The target is a lanthionine synthetase LanC family protein from Streptomyces noursei.

Target sequence: MPADNCLGEIGVACHSERHDGGCDGIALGALSLGDADLAIRAMEPYLRAAEQTPAGVHWESERGRTSRLHHIAHGTLGIVYGLARVGRATGRTDLVDLARAGAADVVARNEAGSTGFLVPHSDPQDHPDLTARYSYGWCHGPTGDAHVFRLLRTVLDEPTWQTYWAASHDCGRTRLPRRSS

Starting binder sequence: SSEKKKIYKTIARILIIILLYLLDRKEDLKKDPGASKEELDRVYELLDIASDMMKEIVELIEKEDQ

Computed backbone of the complex, before any changes:
């Protein structure tokens, strides 16, 4: 599969205003180099920093940010992706279990009902005067969410994640009116 | 070439180690009430430089696969 390598994903993944990629992006780079020990080292801070929520876990936003981001860019699903990839590659079930818990928190935030999947950009809404409640792209919307859920179906081997993948893929049928339009 | 790609991968490994060190240093400074803004700003600057270098080295590795 072209574009499925970790180094390519680091280079193609959203690099908005942030270039460091955090520990999760570094871990994917280490996997691409075949360095499992380094990949684990990069993910270990997320084991220590996970915070319990009613549905699973989340991680504190970066310093200075007041909103929690849920999606693949700078958010929970990005961390989930790294945990799942490294956990599968290294046999570390604690990393895989944490990925499941992070994904569960995001799924609990779905606002599109039983036949769709649409999670807000952030909680609370980041810069509400300038941003919509939902984004539909890779970085903060169902396109990127679907990418993570497809991985989780493979890693966790549970039908639930196939369901969320399909719902994320069909996100257009459950769209809400955009606030700023 | 294979030899260029090995060199680039070695550089990438070194950059990853540097990035992990800088991320640890950043967290230590954020928790230290005695740390100056200048110290933290310097670490963020180094993170930006190393991240940009990592992006460039990944592009070079991918070019060698073409």
């Amino acid at each position: 599969m072209p574009a499925d390598n970790c180094l390519g994903e680091i280079g193609v993944a959203c690099h908005s205003e942030r270039h460091d990629g955090g520990c999760d992006g570094i871990a994917l780079g280490a996997l691409s180099l075949g360095d499992a020990d380094l990949a684990i080292r990069a993910m270990e801070p997320y084991l220590r920093a996970a915070e319990q929520t009613p549905a699973g876990v989340h991680w504190e936003s970066e310093r200075g940010r007041t909103s929690r981001l849920h999606h693949i860019a700078h958010g929970t699903l990005g961390i989930v992706y790294g945990l799942a990839r490294v956990g599968r590659a290294t046999g570390r079930t604690d990393l895989v279990d944490l990925a499941r818990a992070g994904a569960a928190d995001v799924v609990a935030r779905n606002e599109a009902g039983s036949t769709g999947f649409l999670v807000p950009h952030s909680d609370p809404q980041d810069h509400p005067d300038l941003t919509a409640r939902y984004s539909y792209g890779w970085c903060h919307g169902p396109t990127g969410d679907a990418h993570v859920f497809r991985l989780l179906r493979t890693v966790l081997d549970e039908p639930t994640w196939q369901t969320y993948w399909a719902a994320s893929h069909d996100c257009g049928r459950t769209r809400l009116p955009r606030r700023s339009s | 070439s294979s030899e260029k790609k090995k060199i680039y991968k070695t550089i990438a490994r070194i950059l990853i180690i540097i990035l992990l060190y800088l991320l640890d240093r950043k967290e230590d400074l954020k928790k230290d009430p005695g740390a100056s803004k200048e110290e933290l700003d310097r670490v963020y600057e180094l993170l930006d430089i190393a991240s940009d270098m990592m992006k460039e080295i990944v592009e070079l590795i991918e070019k060698e696969d073409q």

All structures and binding effects here were computed rather than measured, and they may be mistaken.

The first step was E62->A, in the binder's second helix, where the glutamate had hydrogen-bonded to the backbone of target G8. Predicted affinity was essentially unchanged, and the starting design remained the baseline. Alanine made no lasting contact and the binder shifted position, so that hydrogen bond seemed dispensable.

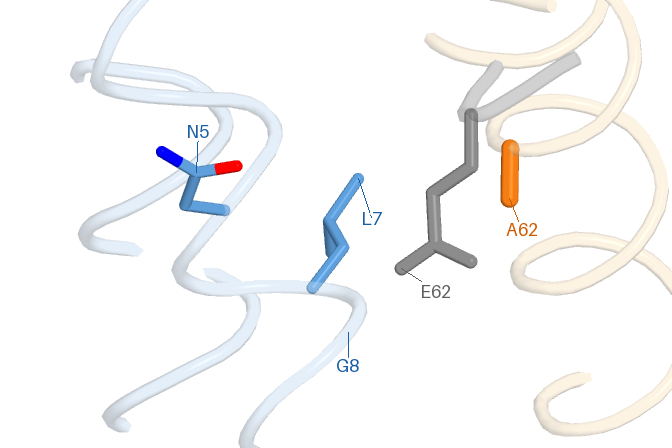
E62->A near target N5, L7 and G8, with the old side chain in gray, the new one in orange and target residues in blue. The close-ups each come from a single predicted structure, whose polar contacts are dashed; the text goes by what most predictions agree on, which may be fewer bonds.

In the binder's first helix, A12->L replaced a small side chain resting against target L33. Predicted affinity rose, and this became the baseline. Leucine still met L33, while the binder shifted and its M54 gained contact with target I26. A larger nonpolar group probably suited this hydrophobic surface, though the repositioning may also have contributed.

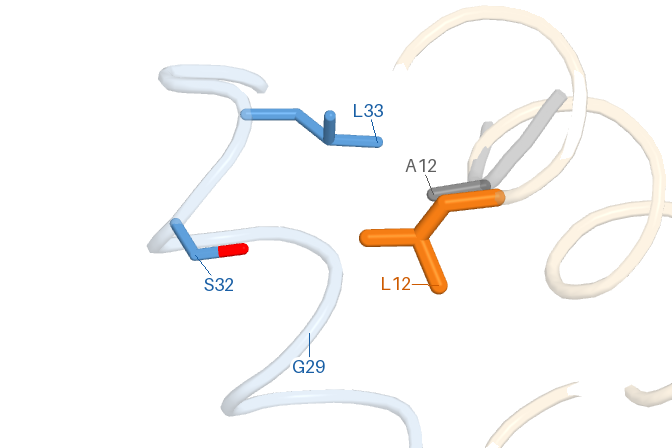
A12->L beside target G29, S32 and L33.

E62->K reversed the charge of a binder residue that now only grazed target I10. The mutation was expected to help and was kept. Lysine found no steady partner, so direct contacts did not explain the gain. Since alanine had made no difference earlier, the positive charge may have mattered more than removal of the acid.

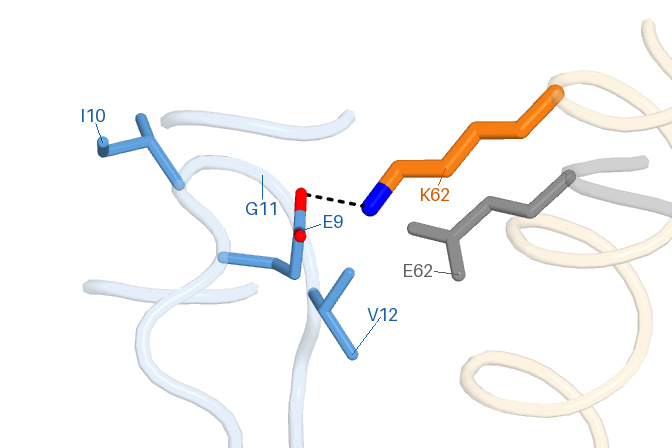
E62->K near target E9, I10, G11 and V12.

Next came I17->D, at a first-helix position in light contact with target L38. Predicted affinity fell sharply. Aspartate formed a salt bridge with target R41, but binder L23 lost contact with target C23. The new ion pair may not have repaid the cost of placing a charge beside a nonpolar surface, and aspartate is also a poor helix former.

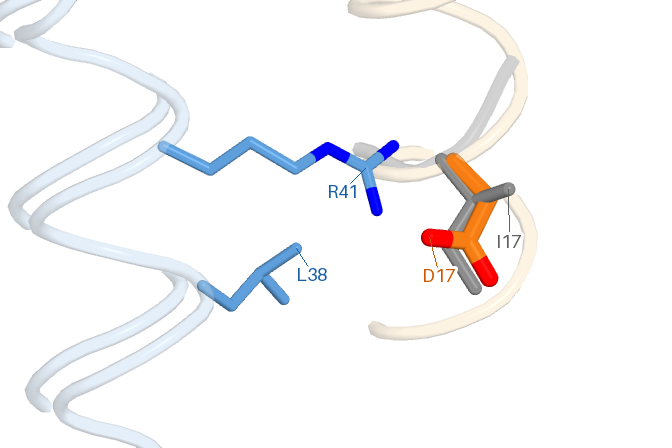
I17->D with target L38 and R41.

M54->F altered the second-helix methionine that lay against target I26. This variant scored above the baseline and replaced it. The ring kept I26 and also reached target I10 and G25, although binder L23 again lost target C23. Glycine leaves the surface of a helix open, and a flat, rigid ring probably covered that space better than a flexible methionine.

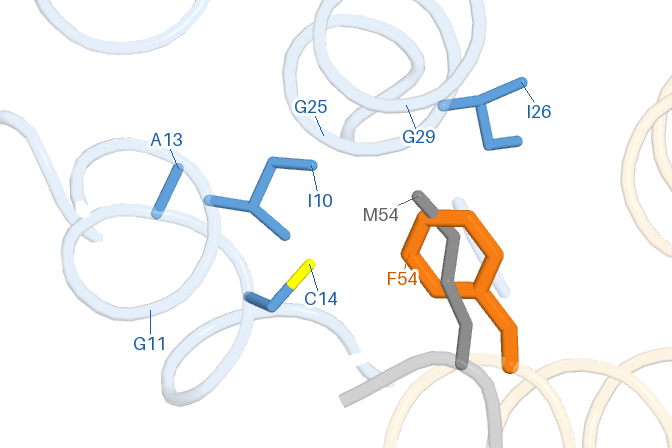
M54->F among target I10, G11, A13, C14, G25, I26 and G29.

I16->L exchanged isomers at a binder position nestled among target I26, G29, A30 and L38. The predicted effect was negative. Leucine touched the same residues, but contacts disappeared elsewhere: binder I17 with target L38, binder Y44 with target R63, and binder F54 with target I26. Moving the side chain's branch point apparently disturbed the surrounding fit.

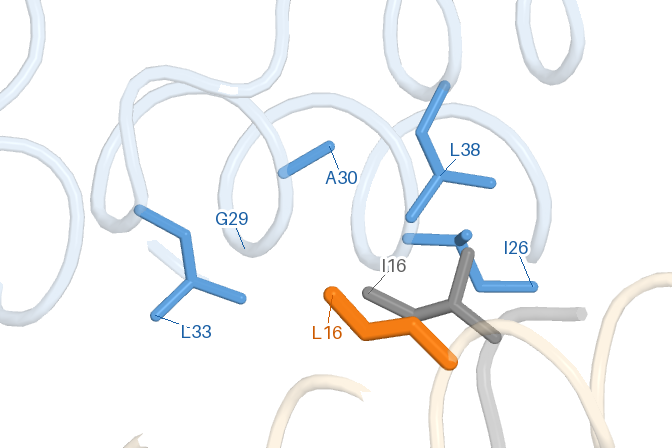
I16->L surrounded by target I26, G29, A30, L33 and L38.

One step combined L20->I, F54->Y and K55->E. Binder L20 had touched target I26, L38, R41 and A42; F54 had covered target I10, G25 and I26; and K55 had lain against target C14 and E17. Together the mutations were expected to reduce affinity, and they were dropped.

The new isoleucine lost I26, the tyrosine hydrogen-bonded to the G25 backbone but lost I10, and the glutamate had no stable contact. The binder also shifted, with its I61 and K62 leaving target L7. Burial of a hydroxyl or repulsion from target E17 could have been responsible, but no single mutation could be blamed.

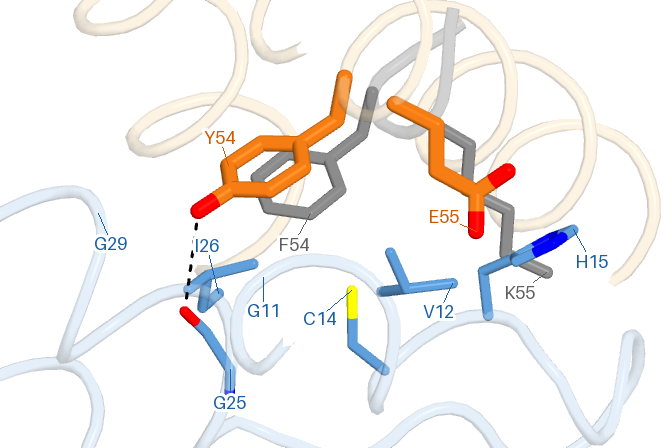
F54->Y and K55->E near target G11, V12, C14, H15, G25, I26 and G29.

D24->L put a nonpolar residue in the first helix where aspartate had only brushed target R41. The variant scored far below the baseline. Leucine reached target P45 and binder L23 regained target C23, but binder L20 came away from target I26 and L38. In this setting, the new contact seemed to come at the expense of packing one turn away.

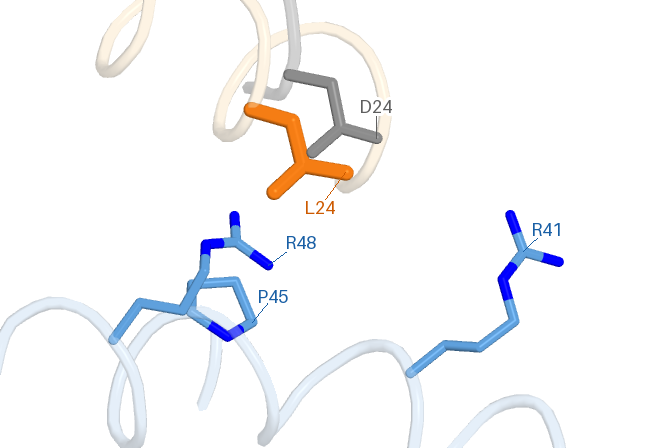
D24->L near target R41, P45 and R48.

R13->H, L20->W and V58->K were then made together. Binder R13 had touched target L33 and formed a salt bridge with target D35, L20 had sat among target I26, L38, R41 and A42, and V58 had met target I10. The predicted effect was strongly negative. No reliable bound arrangement emerged, so new contacts could not be assigned. A lost salt bridge, an oversized ring and a charge on a nonpolar patch were all plausible causes.

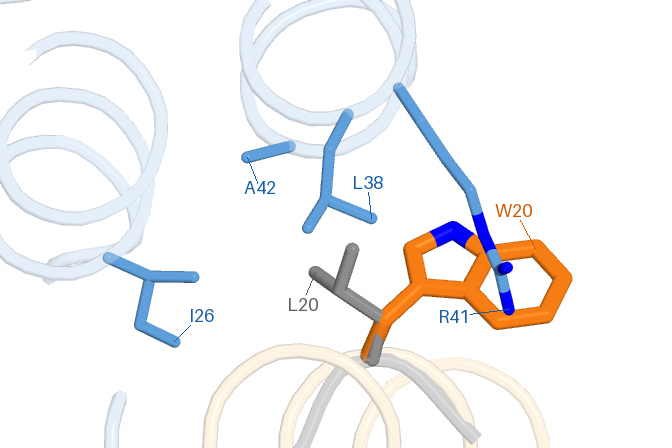
L20->W laid onto the earlier design's pose, with target I26, L38, R41 and A42.

L15->I changed a first-helix residue with no persistent target contact. Predicted affinity held about level, and the baseline stayed. Isoleucine did not engage the target either, which probably explained why this swap was tolerated.

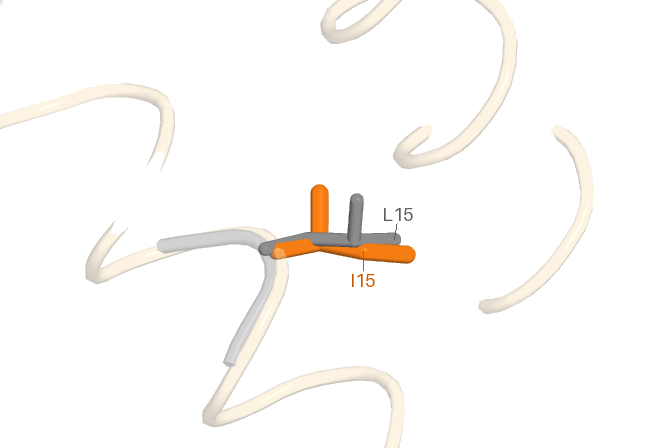
L15->I, with no target residue close enough to be drawn.

In the second helix, E45->D shortened an acidic side chain that also lacked a steady partner. The predicted effect was neutral, and the mutation was not adopted. Aspartate preserved the charge and likewise stayed clear of the target.

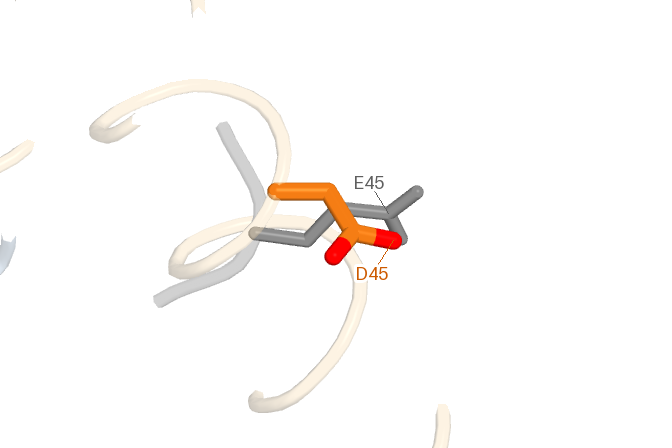
E45->D, with no target residue near enough to show.

V58->Y enlarged the binder residue that rested on target I10. This was expected to hurt. Tyrosine retained I10, but binder F54 exchanged target G25 for G29, binder I61 left target L7, and binder D48 lost a hydrogen bond to target H19 while meeting R18. The bulky ring probably unsettled the fit along the second helix.

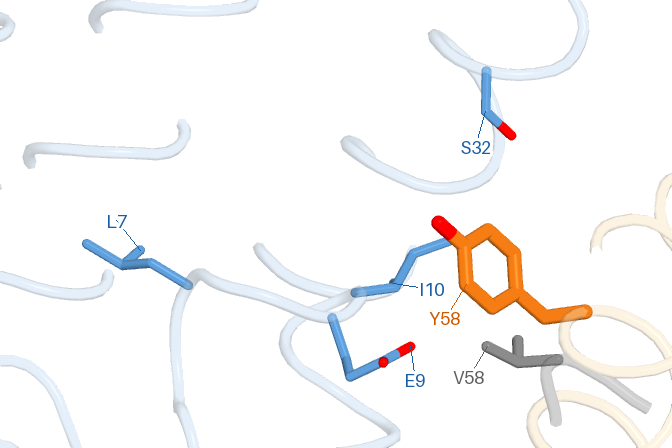
V58->Y beside target L7, E9, I10 and S32.

The next step joined I16->M, K26->F and Y44->H. Binder I16 had contacted target I26, G29, A30 and L38, K26 had made a salt bridge with target E62, and Y44 had leaned on target R63. Predicted affinity fell steeply.

Methionine added target L33 to the old contacts, phenylalanine only skimmed target R18, and histidine settled against R18 in place of R63. The binder moved, and its D48 lost the hydrogen bond to target H19. Giving up the interactions with target E62 and R63 may have been costly, though the three effects could not be separated.

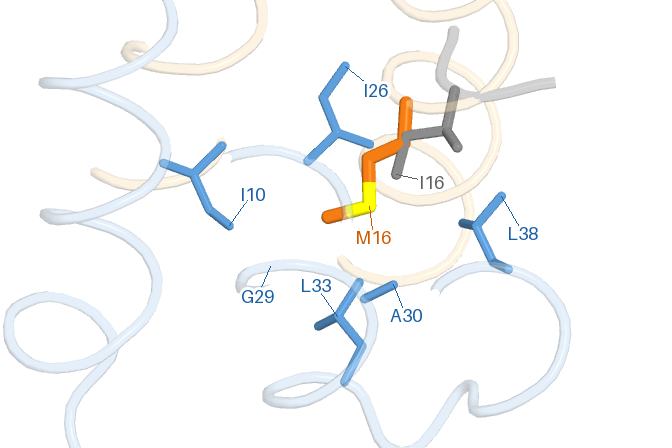
I16->M among target I10, I26, G29, A30, L33 and L38.

Three earlier mutations returned in combination: L20->I, D24->L and E45->D. In the baseline, binder L20 touched target I26, L38, R41 and A42, D24 grazed target R41, and E45 had no steady contact. The set was expected to enhance affinity, and all three were carried forward.

Binder I20 kept only R41 and A42, L24 spread across target E44, P45 and R48, and D45 brushed target R63. Binder L23 also gained target P45 and Y46, although binder I16 lost target I26 and binder I17 lost target L38. D24->L alone had been strongly unfavorable in prediction, and E45->D alone neutral. Perhaps isoleucine at position 20 let L23 and L24 settle around P45, but the gain could be credited only to the combination.

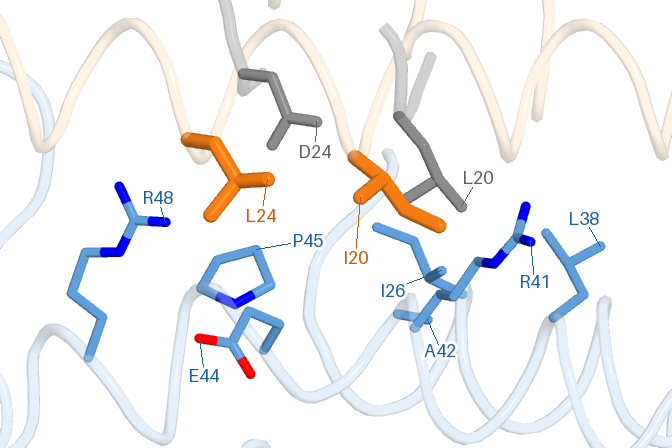
L20->I and D24->L with target I26, L38, R41, A42, E44, P45 and R48.

On this new baseline, F54->I removed the binder ring that covered target I10, G25 and I26. Predicted affinity fell. Isoleucine made no lasting contact, binder V58 lost target L7 and I10, and the salt bridge from binder K26 to target E62 disappeared. Hydrophobicity alone was apparently insufficient here, and the site seemed to need the reach and breadth of phenylalanine.

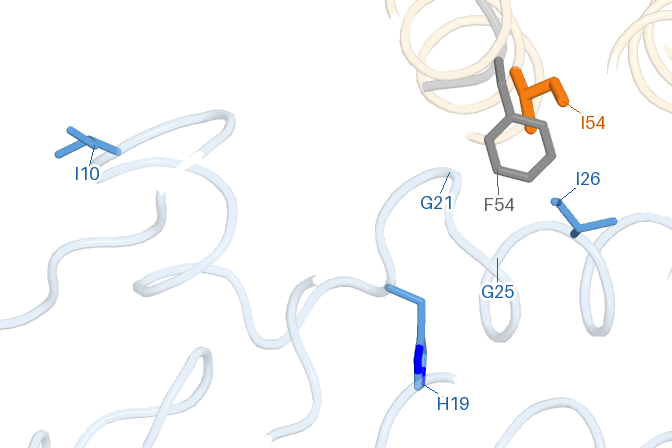
F54->I near target I10, H19, G21, G25 and I26.

L24->F, S51->G and I61->V made up another step. Binder L24 had lain across target E44, P45 and R48, S51 had hydrogen-bonded to the backbone of target G21, and I61 had touched target L7. The variant scored below the baseline and was set aside.

Phenylalanine and valine kept their predecessors' partners, whereas glycine lost the hydrogen bond. Binder L23, E27 and K55 also parted from target Y46, A49 and D20, respectively. The missing hydroxyl and glycine's tendency to loosen a helix offered a possible explanation, but the other mutations may have contributed.

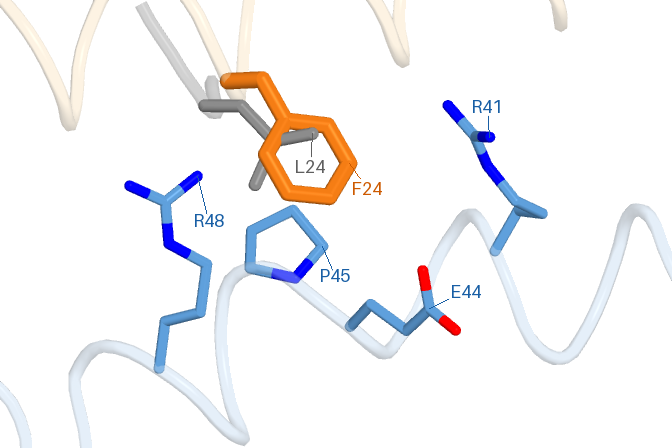
L24->F beside target R41, E44, P45 and R48.

D48->E lengthened a second-helix residue that formed a salt bridge with target R63. Predicted affinity hardly moved, and the baseline was retained. Glutamate only grazed R63, and binder R13 lost its packing against target D35. The salt bridge at position 48 therefore seemed to contribute little.

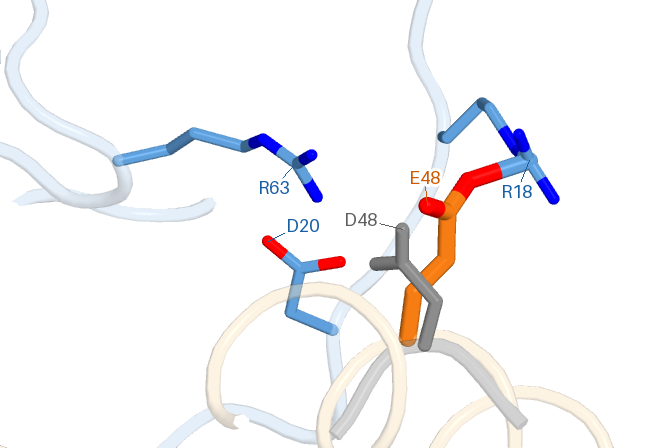
D48->E near target R18, D20 and R63.

The best design overall carried A12->L, L20->I, D24->L, E45->D, M54->F and E62->K. Its predicted affinity was far above that of the starting binder, and its interface was modelled with confidence.

Final binder sequence: SSEKKKIYKTILRILIIILIYLLLRKEDLKKDPGASKEELDRVYDLLDIASDMFKEIVELIKKEDQ

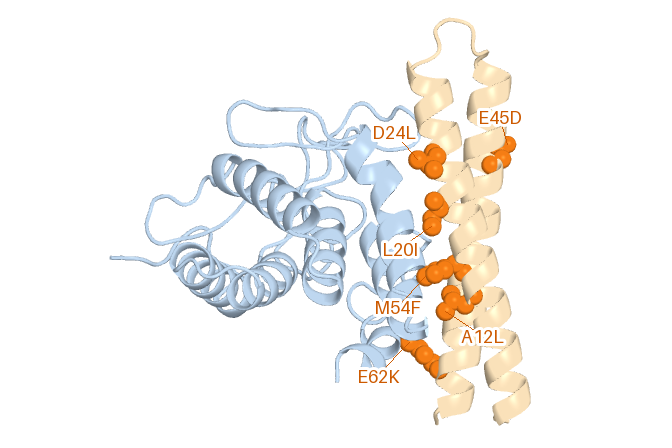
The final complex, with the target in pale blue, the binder in pale orange and side chains that differ from the start as orange spheres.

The predictions favored closely fitted nonpolar side chains on both binder helices. On the first, these were leucine at 12 against target L33 and isoleucine at 16 against target G29, A30 and L38. Isoleucine at 20 and leucine at 24 extended the interface along target R41 to R48, but were favored only in combination, with D45 also present. On the second helix, the preferred residues were phenylalanine at 54 over target I10, G25 and I26, and a compact valine at 58 beside target L7 and I10.

Lysine was favored at binder position 62, where it reached the backbone of target L7 and I10 in the final model. The best design also kept polar links from binder R13, K26, Y44 and S51 to target D35, E62, R63 and G21, respectively, though none was tested alone. Binder positions 15, 45 and 48 tolerated conservative swaps. The predictions argued against aspartate at 17, leucine at 16, isoleucine at 54, tyrosine at 58, and leucine at 24 without its accompanying mutations.